Interviewer: The target is a CRP-like cAMP-binding protein from Alphaproteobacteria.

Target sequence: MIDGSNLLEALRPDDRALIAPNLTACDYKAGQVLQEPGDRVEHCFFPRHGAVGSFTVPLDCGVSVETVMIGREGALGGIVSHGDAPAYARASVMHEGTFLRISLPDLERAKEQSISIRYLFSRYADCLMAQVFQSIACNAIHTIEQRAAKWLCAAVERTGRNSITMTQEQLASMMGIGRSYASRVIQRLKRDGLLETRRGGLEVLDAERLGGRACTCNQHVRQHFQTVLAGVYPQT

Starting binder: SKEVTEETFEDVMRFADDGEASDWDEFDEAVDRALEERMALAREEGDEELAEVIRALENAESPDEIYRRFVEER

Predicted complex (target, then binder):
Amino acid sequence: MIDGSNLLEALRPDDRALIAPNLTACDYKAGQVLQEPGDRVEHCFFPRHGAVGSFTVPLDCGVSVETVMIGREGALGGIVSHGDAPAYARASVMHEGTFLRISLPDLERAKEQSISIRYLFSRYADCLMAQVFQSIACNAIHTIEQRAAKWLCAAVERTGRNSITMTQEQLASMMGIGRSYASRVIQRLKRDGLLETRRGGLEVLDAERLGGRACTCNQHVRQHFQTVLAGVYPQT
Amino acid sequence: SKEVTEETFEDVMRFADDGEASDWDEFDEAVDRALEERMALAREEGDEELAEVIRALENAESPDEIYRRFVEER
């Protein structure tokens, strides 16, 4: 049941027994909303290999900004929550696939019975915070092309595939720009032979060269995961 | 000036960003047509700055990159 979630596979066998019976495998499509801001948090979702979720923050001006991408290395929803705090961000599916869902009451019971479960999830929360810190710094300093290449590489890492289901709206949202500018950035990368457009998404033609156009932010996050949660960060 | 260049850039992007297509290729074609239309108007009016901004957009250049190049060429 836990196969394909790096985070859940990091649990000790006894801890897996506390969580696995309460997991439900759910197949979700891209664009599906898992929680809205202000919702009572009722579930935690663990993406399996290939599935990707994201957190989006709606702003008062009507723009929604995608802030972090979560794949098999992590979880969406109440990983450290006790259910008392409302959801802050929208959680939605970026790349279709299977998500392992557990109710928050069942997750809390497992955490109450095992300090090592709490320890693992607290260490993941630290890694997620590092990812958020790195993203804030990146958005303030790096060029649009560097950030576009970074996000595309992050998608390849999490899906394990060069064929990526990502819309111009999603890419623009991650970068805080308009769709037409995102289109121009993608066309530049296409002219350089780094990717192609396909119906429903993009095809990365040369992931190594595309990585050379990115900033090094994903590398810093990977190094932190390796120190704190060895083997959990997506491996390509 | 840098502010004027940024305003021109945003106007062109807004003009090009009104397409309905969700497919990458269809949207890219709509943006191409919008930029071609705006370039034709810039040429008719003799608007050299607008023409430069539209050309720079074909290369995904930012307003800062355009402004720096303009300053350095002088």

Designer: All structures and binding effects here are inferred by computation, not measured.

Interviewer: The first candidate carries D17K, in a binder loop. What happens?

Designer: Computed binding goes down. The swap turns a short, negative side chain into a long, positive one. Neither this candidate nor the starting design can be placed reliably on the target, so contacts cannot explain the drop. The starting design remains the parent, the design each new candidate is built on and compared with.

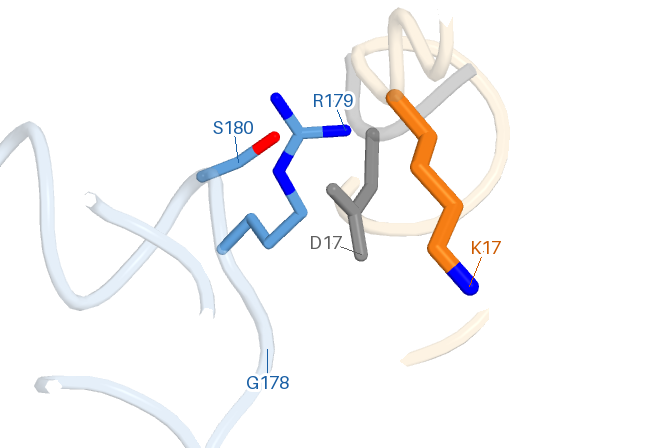
D17K with target Gly178, Arg179 and Ser180, showing the old side chain in gray, the new one in orange and target residues in blue. These views use one predicted model apiece and draw its polar contacts as dashes; a bond that most other predictions lack is treated as absent in the text.

Interviewer: What about G19S in that loop, together with D28N in helix 2?

Designer: This is expected to be a stronger binder, and it becomes the parent. A credible pose appears, with hydrogen bonds from the backbone of binder Ser19 to target Arg179 and from binder Asn28 to target Ser183. Serine may restrain the loop, and asparagine offers a hydrogen-bond donor that aspartate lacks, but neither swap can be credited alone.

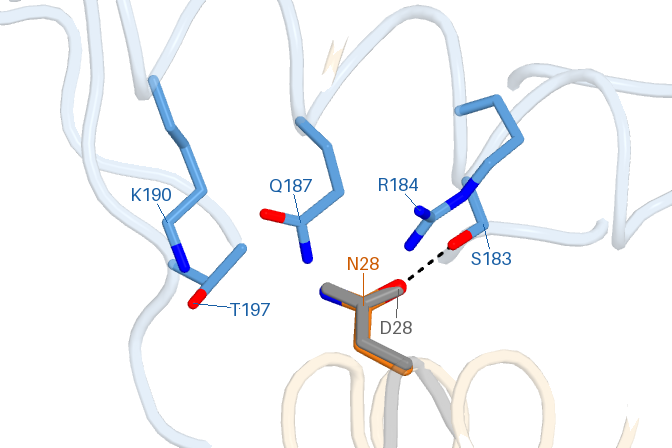
D28N with target Ser183, Arg184, Gln187, Lys190 and Thr197.

Interviewer: How does F27L, also in helix 2, fare?

Designer: Computed binding goes up, so Leu27 is carried forward. Binder Phe27 rests against target Gln168, Arg179, Ser180 and Ser183, and leucine keeps all but Ser180. Binder Trp24 now reaches target Ala182, and binder Asn28 trades its hydrogen bond to target Ser183 for one to Arg184. Some loop contacts are lost, but the smaller side chain may let the helix settle better.

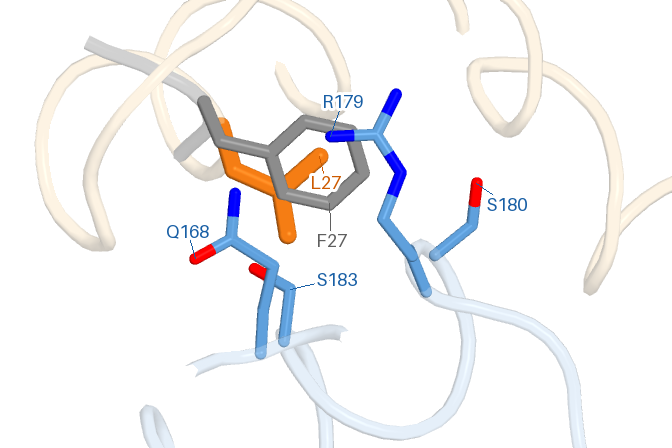
F27L beside target Gln168, Arg179, Ser180 and Ser183.

Interviewer: And D23R, in the loop just before helix 2?

Designer: Computed binding goes down sharply. Binder Asp23 only grazes target Gln168, Arg199 and Gly200, yet with arginine the binder has no dependable placement. A positive charge near target Arg199 may be unwelcome, and aspartate may also stabilize the start of helix 2, as it often does in such positions.

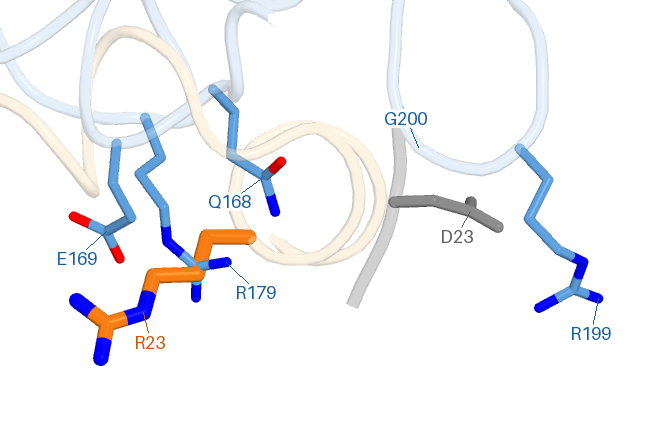
D23R laid onto the parent's pose, with target Gln168, Glu169, Arg179, Arg199 and Gly200.

Interviewer: What does D23Y do at the same spot?

Designer: It is expected to be a much weaker binder. The light contacts of Asp23 again give way to an uncertain pose. Tyrosine is neutral, so added positive charge cannot explain both results, which points toward the loss of aspartate itself.

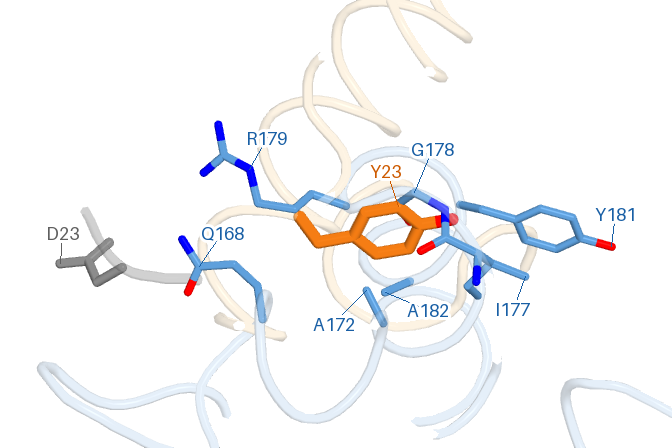
D23Y laid onto the parent's pose, with target residues including Gln168, Arg179 and Tyr181.

Interviewer: D25N turns an acid in helix 2 into its amide. What is the result?

Designer: Computed binding goes down a long way. Binder Asp25 forms a salt bridge with target Lys190 and a hydrogen bond to Thr197. Asparagine hydrogen-bonds to both but cannot pair charges, which probably matters here. Helix 1 is affected too, as binder Met13 loses its backbone bond to target Tyr181.

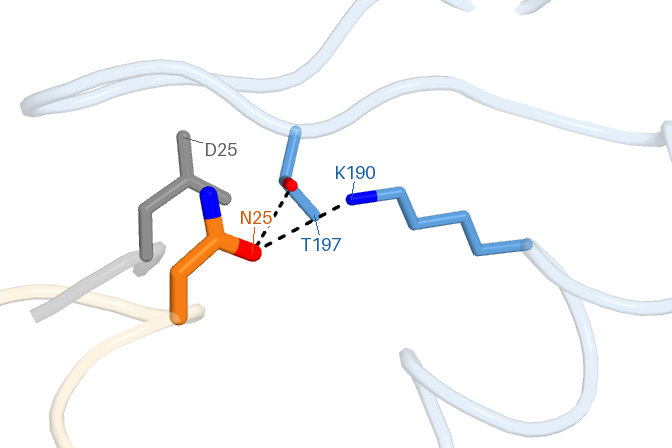
D25N with target Lys190 and Thr197.

Interviewer: What about A60G, in the loop after helix 3?

Designer: That candidate is expected to be a weaker binder. Binder Ala60 sits against target Gln187 and Arg191, whereas glycine only brushes Arg188 and Arg191. Binder Met13, Leu35 and Leu57 also lose interactions with target Arg184. Alanine's methyl group plausibly provides both packing and a stiffer loop.

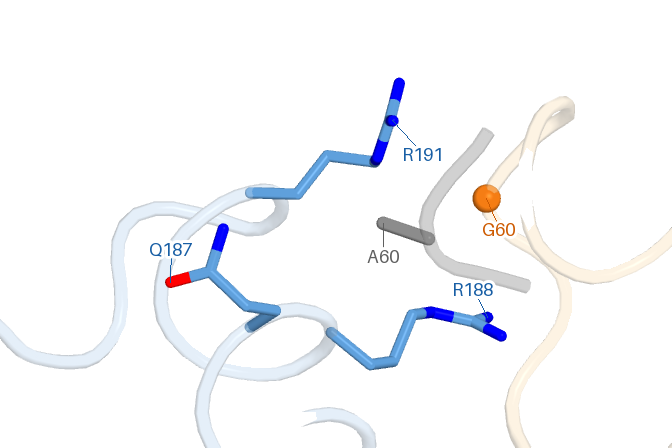
A60G near target Gln187, Arg188 and Arg191.

Interviewer: Back at binder position 23, how does D23Q compare?

Designer: Computed binding goes down steeply, and the pose is again unresolved. Glutamine is polar and less bulky than tyrosine, yet it cannot stand in for Asp23 either. Since aspartate hardly meets the target, I infer that its charge or its support of the binder's local shape is what counts.

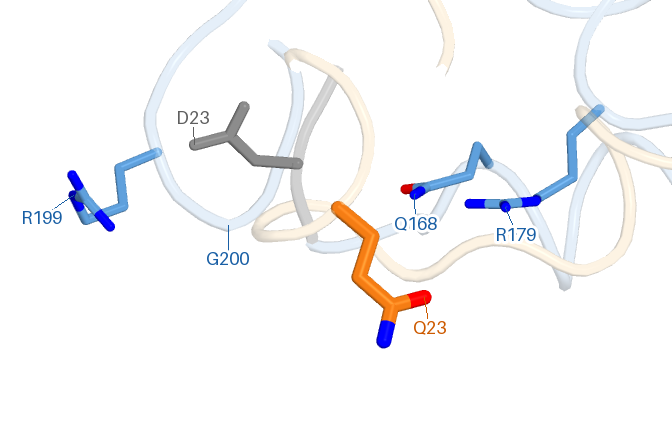
D23Q laid onto the parent's pose, with target Gln168, Arg179, Arg199 and Gly200.

Interviewer: Suppose F9Y in helix 1 comes with L35A in helix 2?

Designer: The pair is expected to make a far weaker binder. In the parent, Phe9 skims target Tyr181 and Leu35 lies against target Arg184, while the candidate has no trustworthy pose. Alanine may be too short to support the arginine's hydrocarbon stretch, but the two swaps are not separated here.

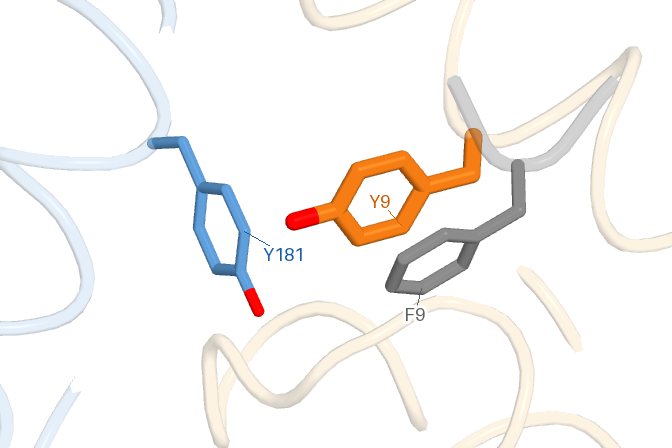
F9Y with target Tyr181.

Interviewer: And L27F combined with L57V, in helix 3?

Designer: Computed binding goes down heavily. Binder Phe27 regains target Ser180, while binder Trp24 loses target Ala182. Binder Leu57 packs against target Arg184 and bonds to it through the backbone, but valine scarcely reaches it. Undoing the favorable F27L probably explains part of the drop, and the looser hold on Arg184 may add to it.

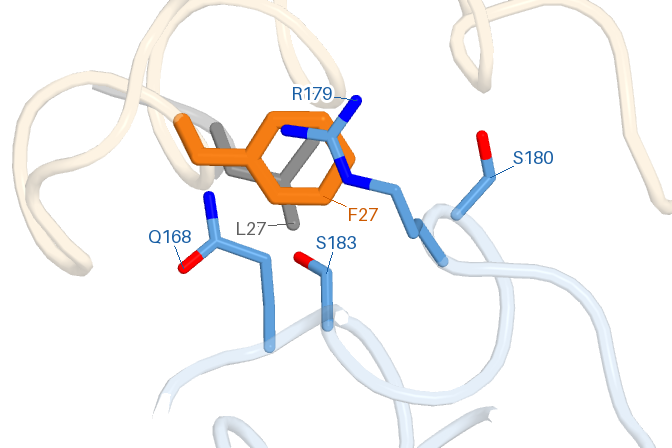
L27F with target Gln168, Arg179, Ser180 and Ser183.

Interviewer: What happens when F9Y is paired with D64S, in helix 4?

Designer: This one is expected to be a much weaker binder. Binder Asp64 touches target Thr143 and hydrogen-bonds to the backbone of Ile144 and Glu145, whereas serine holds no lasting contact. Binder Tyr9 leans on target Tyr181, but binder Met13 loses its packing and backbone bond there. Either region, or the combination, could be responsible.

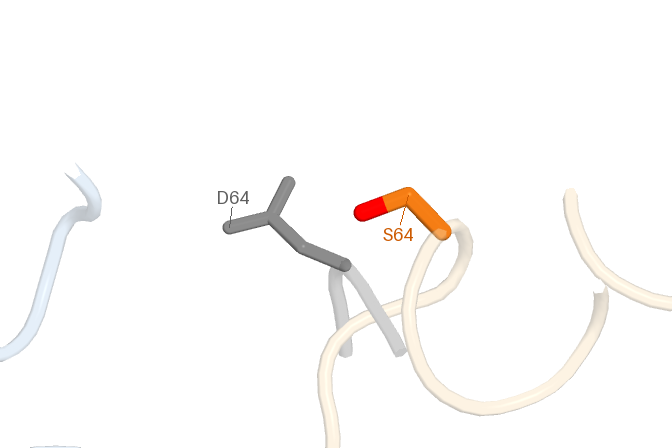
D64S with the parent laid onto the new pose and no target residue close enough to draw.

Interviewer: Next door is E65K. How does it do?

Designer: Computed binding goes down greatly. Binder Glu65 makes a salt bridge with target Arg188, and lysine finds no steady partner. Binder Met13, Leu35 and Leu57 also stop packing against target Arg184. A positive side chain likely suits this arginine-rich target helix poorly.

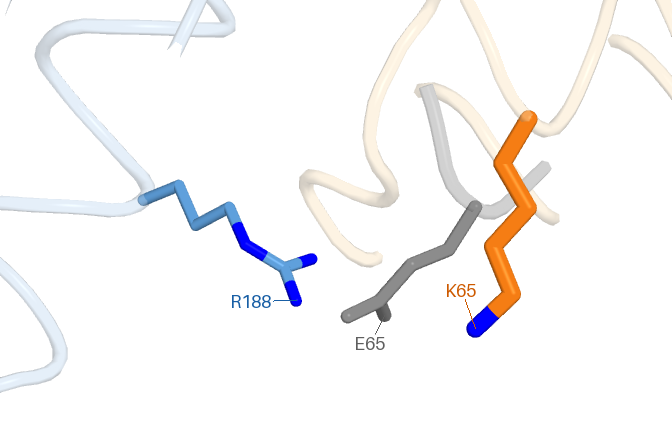
E65K with target Arg188.

Interviewer: What does E58L, in helix 3, give?

Designer: It is expected to be a stronger binder and becomes the parent. The contacts don't explain why, since glutamate and leucine both only graze target Arg184. Elsewhere, binder Ser62 loses its packing against target Arg188, and binder Asp64 comes near the like charge of target Glu145. Leucine might help the binder's own fold, but that is conjecture.

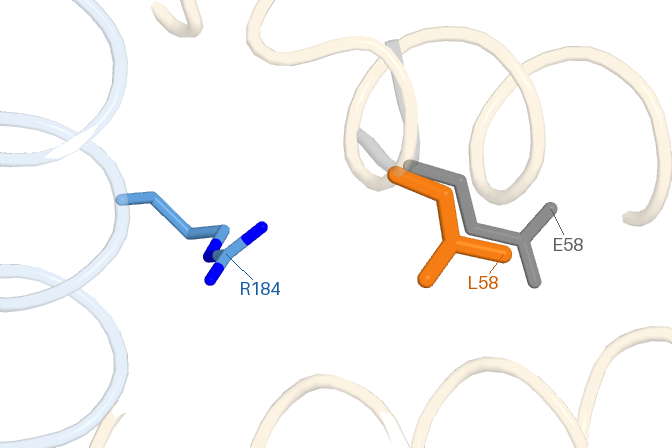
E58L near target Arg184.

Interviewer: And W24L, at the start of helix 2?

Designer: Computed binding goes down by a wide margin. Binder Trp24 nestles among target Thr167, Gln168, Leu171, Ala182, Ile186, Thr197, Gly201 and Leu202, and hydrogen-bonds to the backbone of Met166. Leucine retains only Gln168, Thr197 and Gly201. It seems too small to reach the pocket's hydrophobic lining, and it has no ring NH to donate that bond.

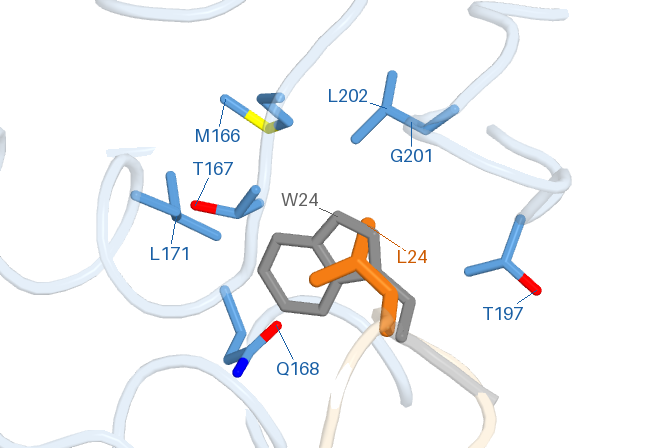
W24L among target Met166, Thr167, Gln168, Leu171, Thr197, Gly201 and Leu202.

Interviewer: How about D64A on its own?

Designer: Computed binding is about level, and the parent stays. Alanine gives up Asp64's hydrogen bond and packing with target Thr143 but keeps the backbone bond to target Glu145. It also removes a negative charge beside that glutamate, so losses and gains may cancel. Aspartate appears dispensable here, at least in this parent.

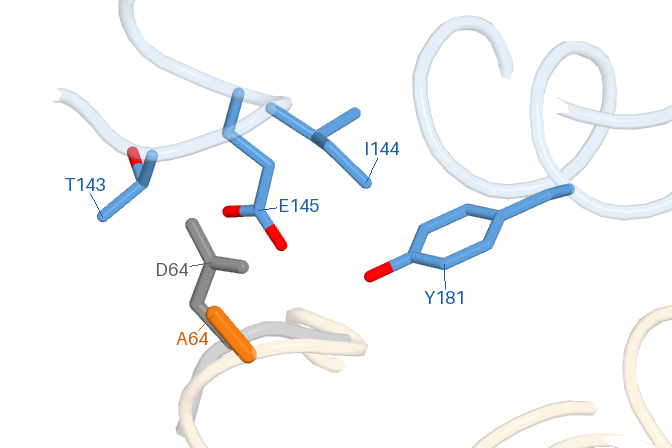
D64A with target Thr143, Ile144, Glu145 and Tyr181.

Interviewer: What is the effect of F15V, in helix 1?

Designer: Computed binding goes up, and Val15 joins the parent. Both the aromatic ring and the smaller valine make only glancing contact with target Ser180, and no other contacts change, so the interface offers no clear reason for the gain.

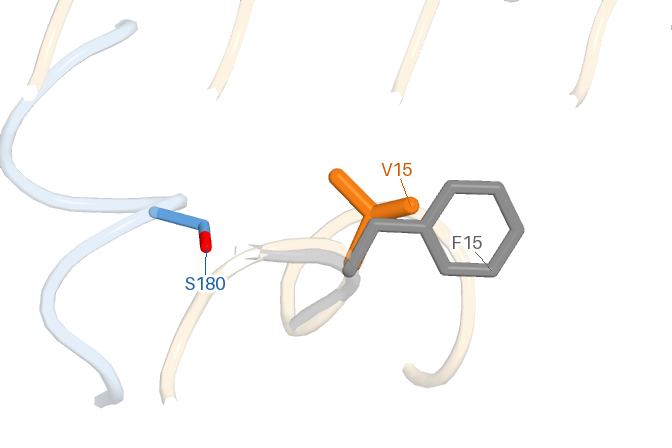
F15V near target Ser180.

Interviewer: And its neighbor, A16Q?

Designer: That is expected to be a weaker binder. Binder Ala16 makes a backbone hydrogen bond to target Ser180, while glutamine merely brushes Arg179 and Ser180. Binder Met13 shifts its backbone bond from target Tyr181 to Ser180 and stops packing against Arg184. The longer side chain may disturb how the end of helix 1 sits.

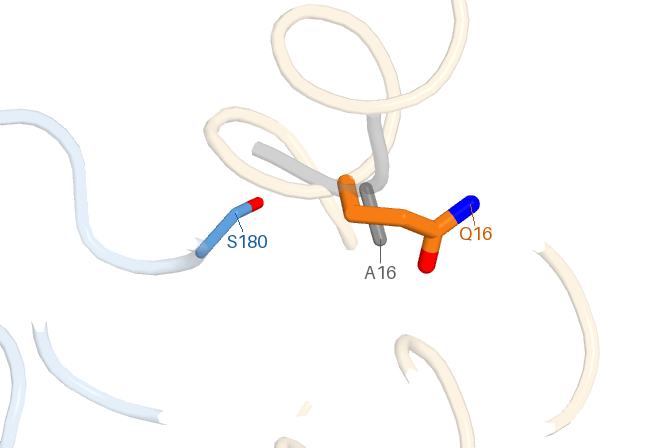
A16Q with target Ser180.

Interviewer: What about F9Y with R14M, both in helix 1?

Designer: Computed binding is essentially unchanged, so neither swap is kept. Before and after, binder position 9 lightly touches target Tyr181, and position 14 does the same with target Ser180. This suggests that Tyr9 is tolerable and casts suspicion on its earlier partners, L35A and D64S, although F9Y never appears alone and the parent differs.

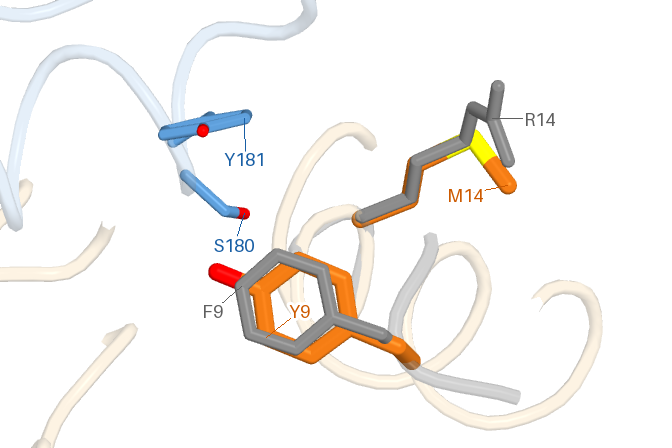
R14M and F9Y with target Ser180 and Tyr181.

Interviewer: Which design comes out best overall?

Designer: The one carrying F15V, G19S, F27L, D28N and E58L. It is expected to be a far stronger binder than the start, and its interface is predicted with confidence.

Its sequence is: SKEVTEETFEDVMRVADDSEASDWDELNEAVDRALEERMALAREEGDEELAEVIRALLNAESPDEIYRRFVEER

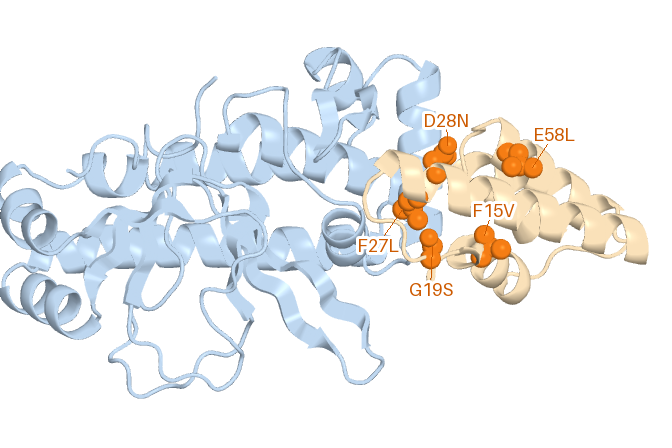
The whole final complex, with the target in pale blue, the binder in pale orange and side chains that differ from the start as orange spheres.

Interviewer: So what does this target want from a binder?

Designer: The predictions favor an interface built around binder helix 2, with tryptophan at 24 filling the pocket by target Leu171, Ile186 and Leu202, and leucine rather than phenylalanine at 27. They also favor acids facing the target's basic helix: binder Asp25 with target Lys190, and binder Glu65 with target Arg188. Target Arg184 is modelled with nonpolar packing from binder Met13, Val31, Leu35 and Leu57, a hydrogen bond from Asn28 and a salt bridge from Asp32, though no single swap isolates those roles.

Around target Arg179 to Tyr181, the predicted fit relies on hydrogen bonds, largely through the backbone, from binder Met13, Ala16, Asp17, Ser19 and Ala21. The predictions prefer alanine at binder positions 16 and 60 and aspartate at 23. They also prefer Val15 and Leu58, for reasons the contacts leave open. They argue against shrinking Trp24, neutralizing Asp25, putting lysine at 17 or 65, or assuming that a residue with little target contact, such as Asp23, is free to change.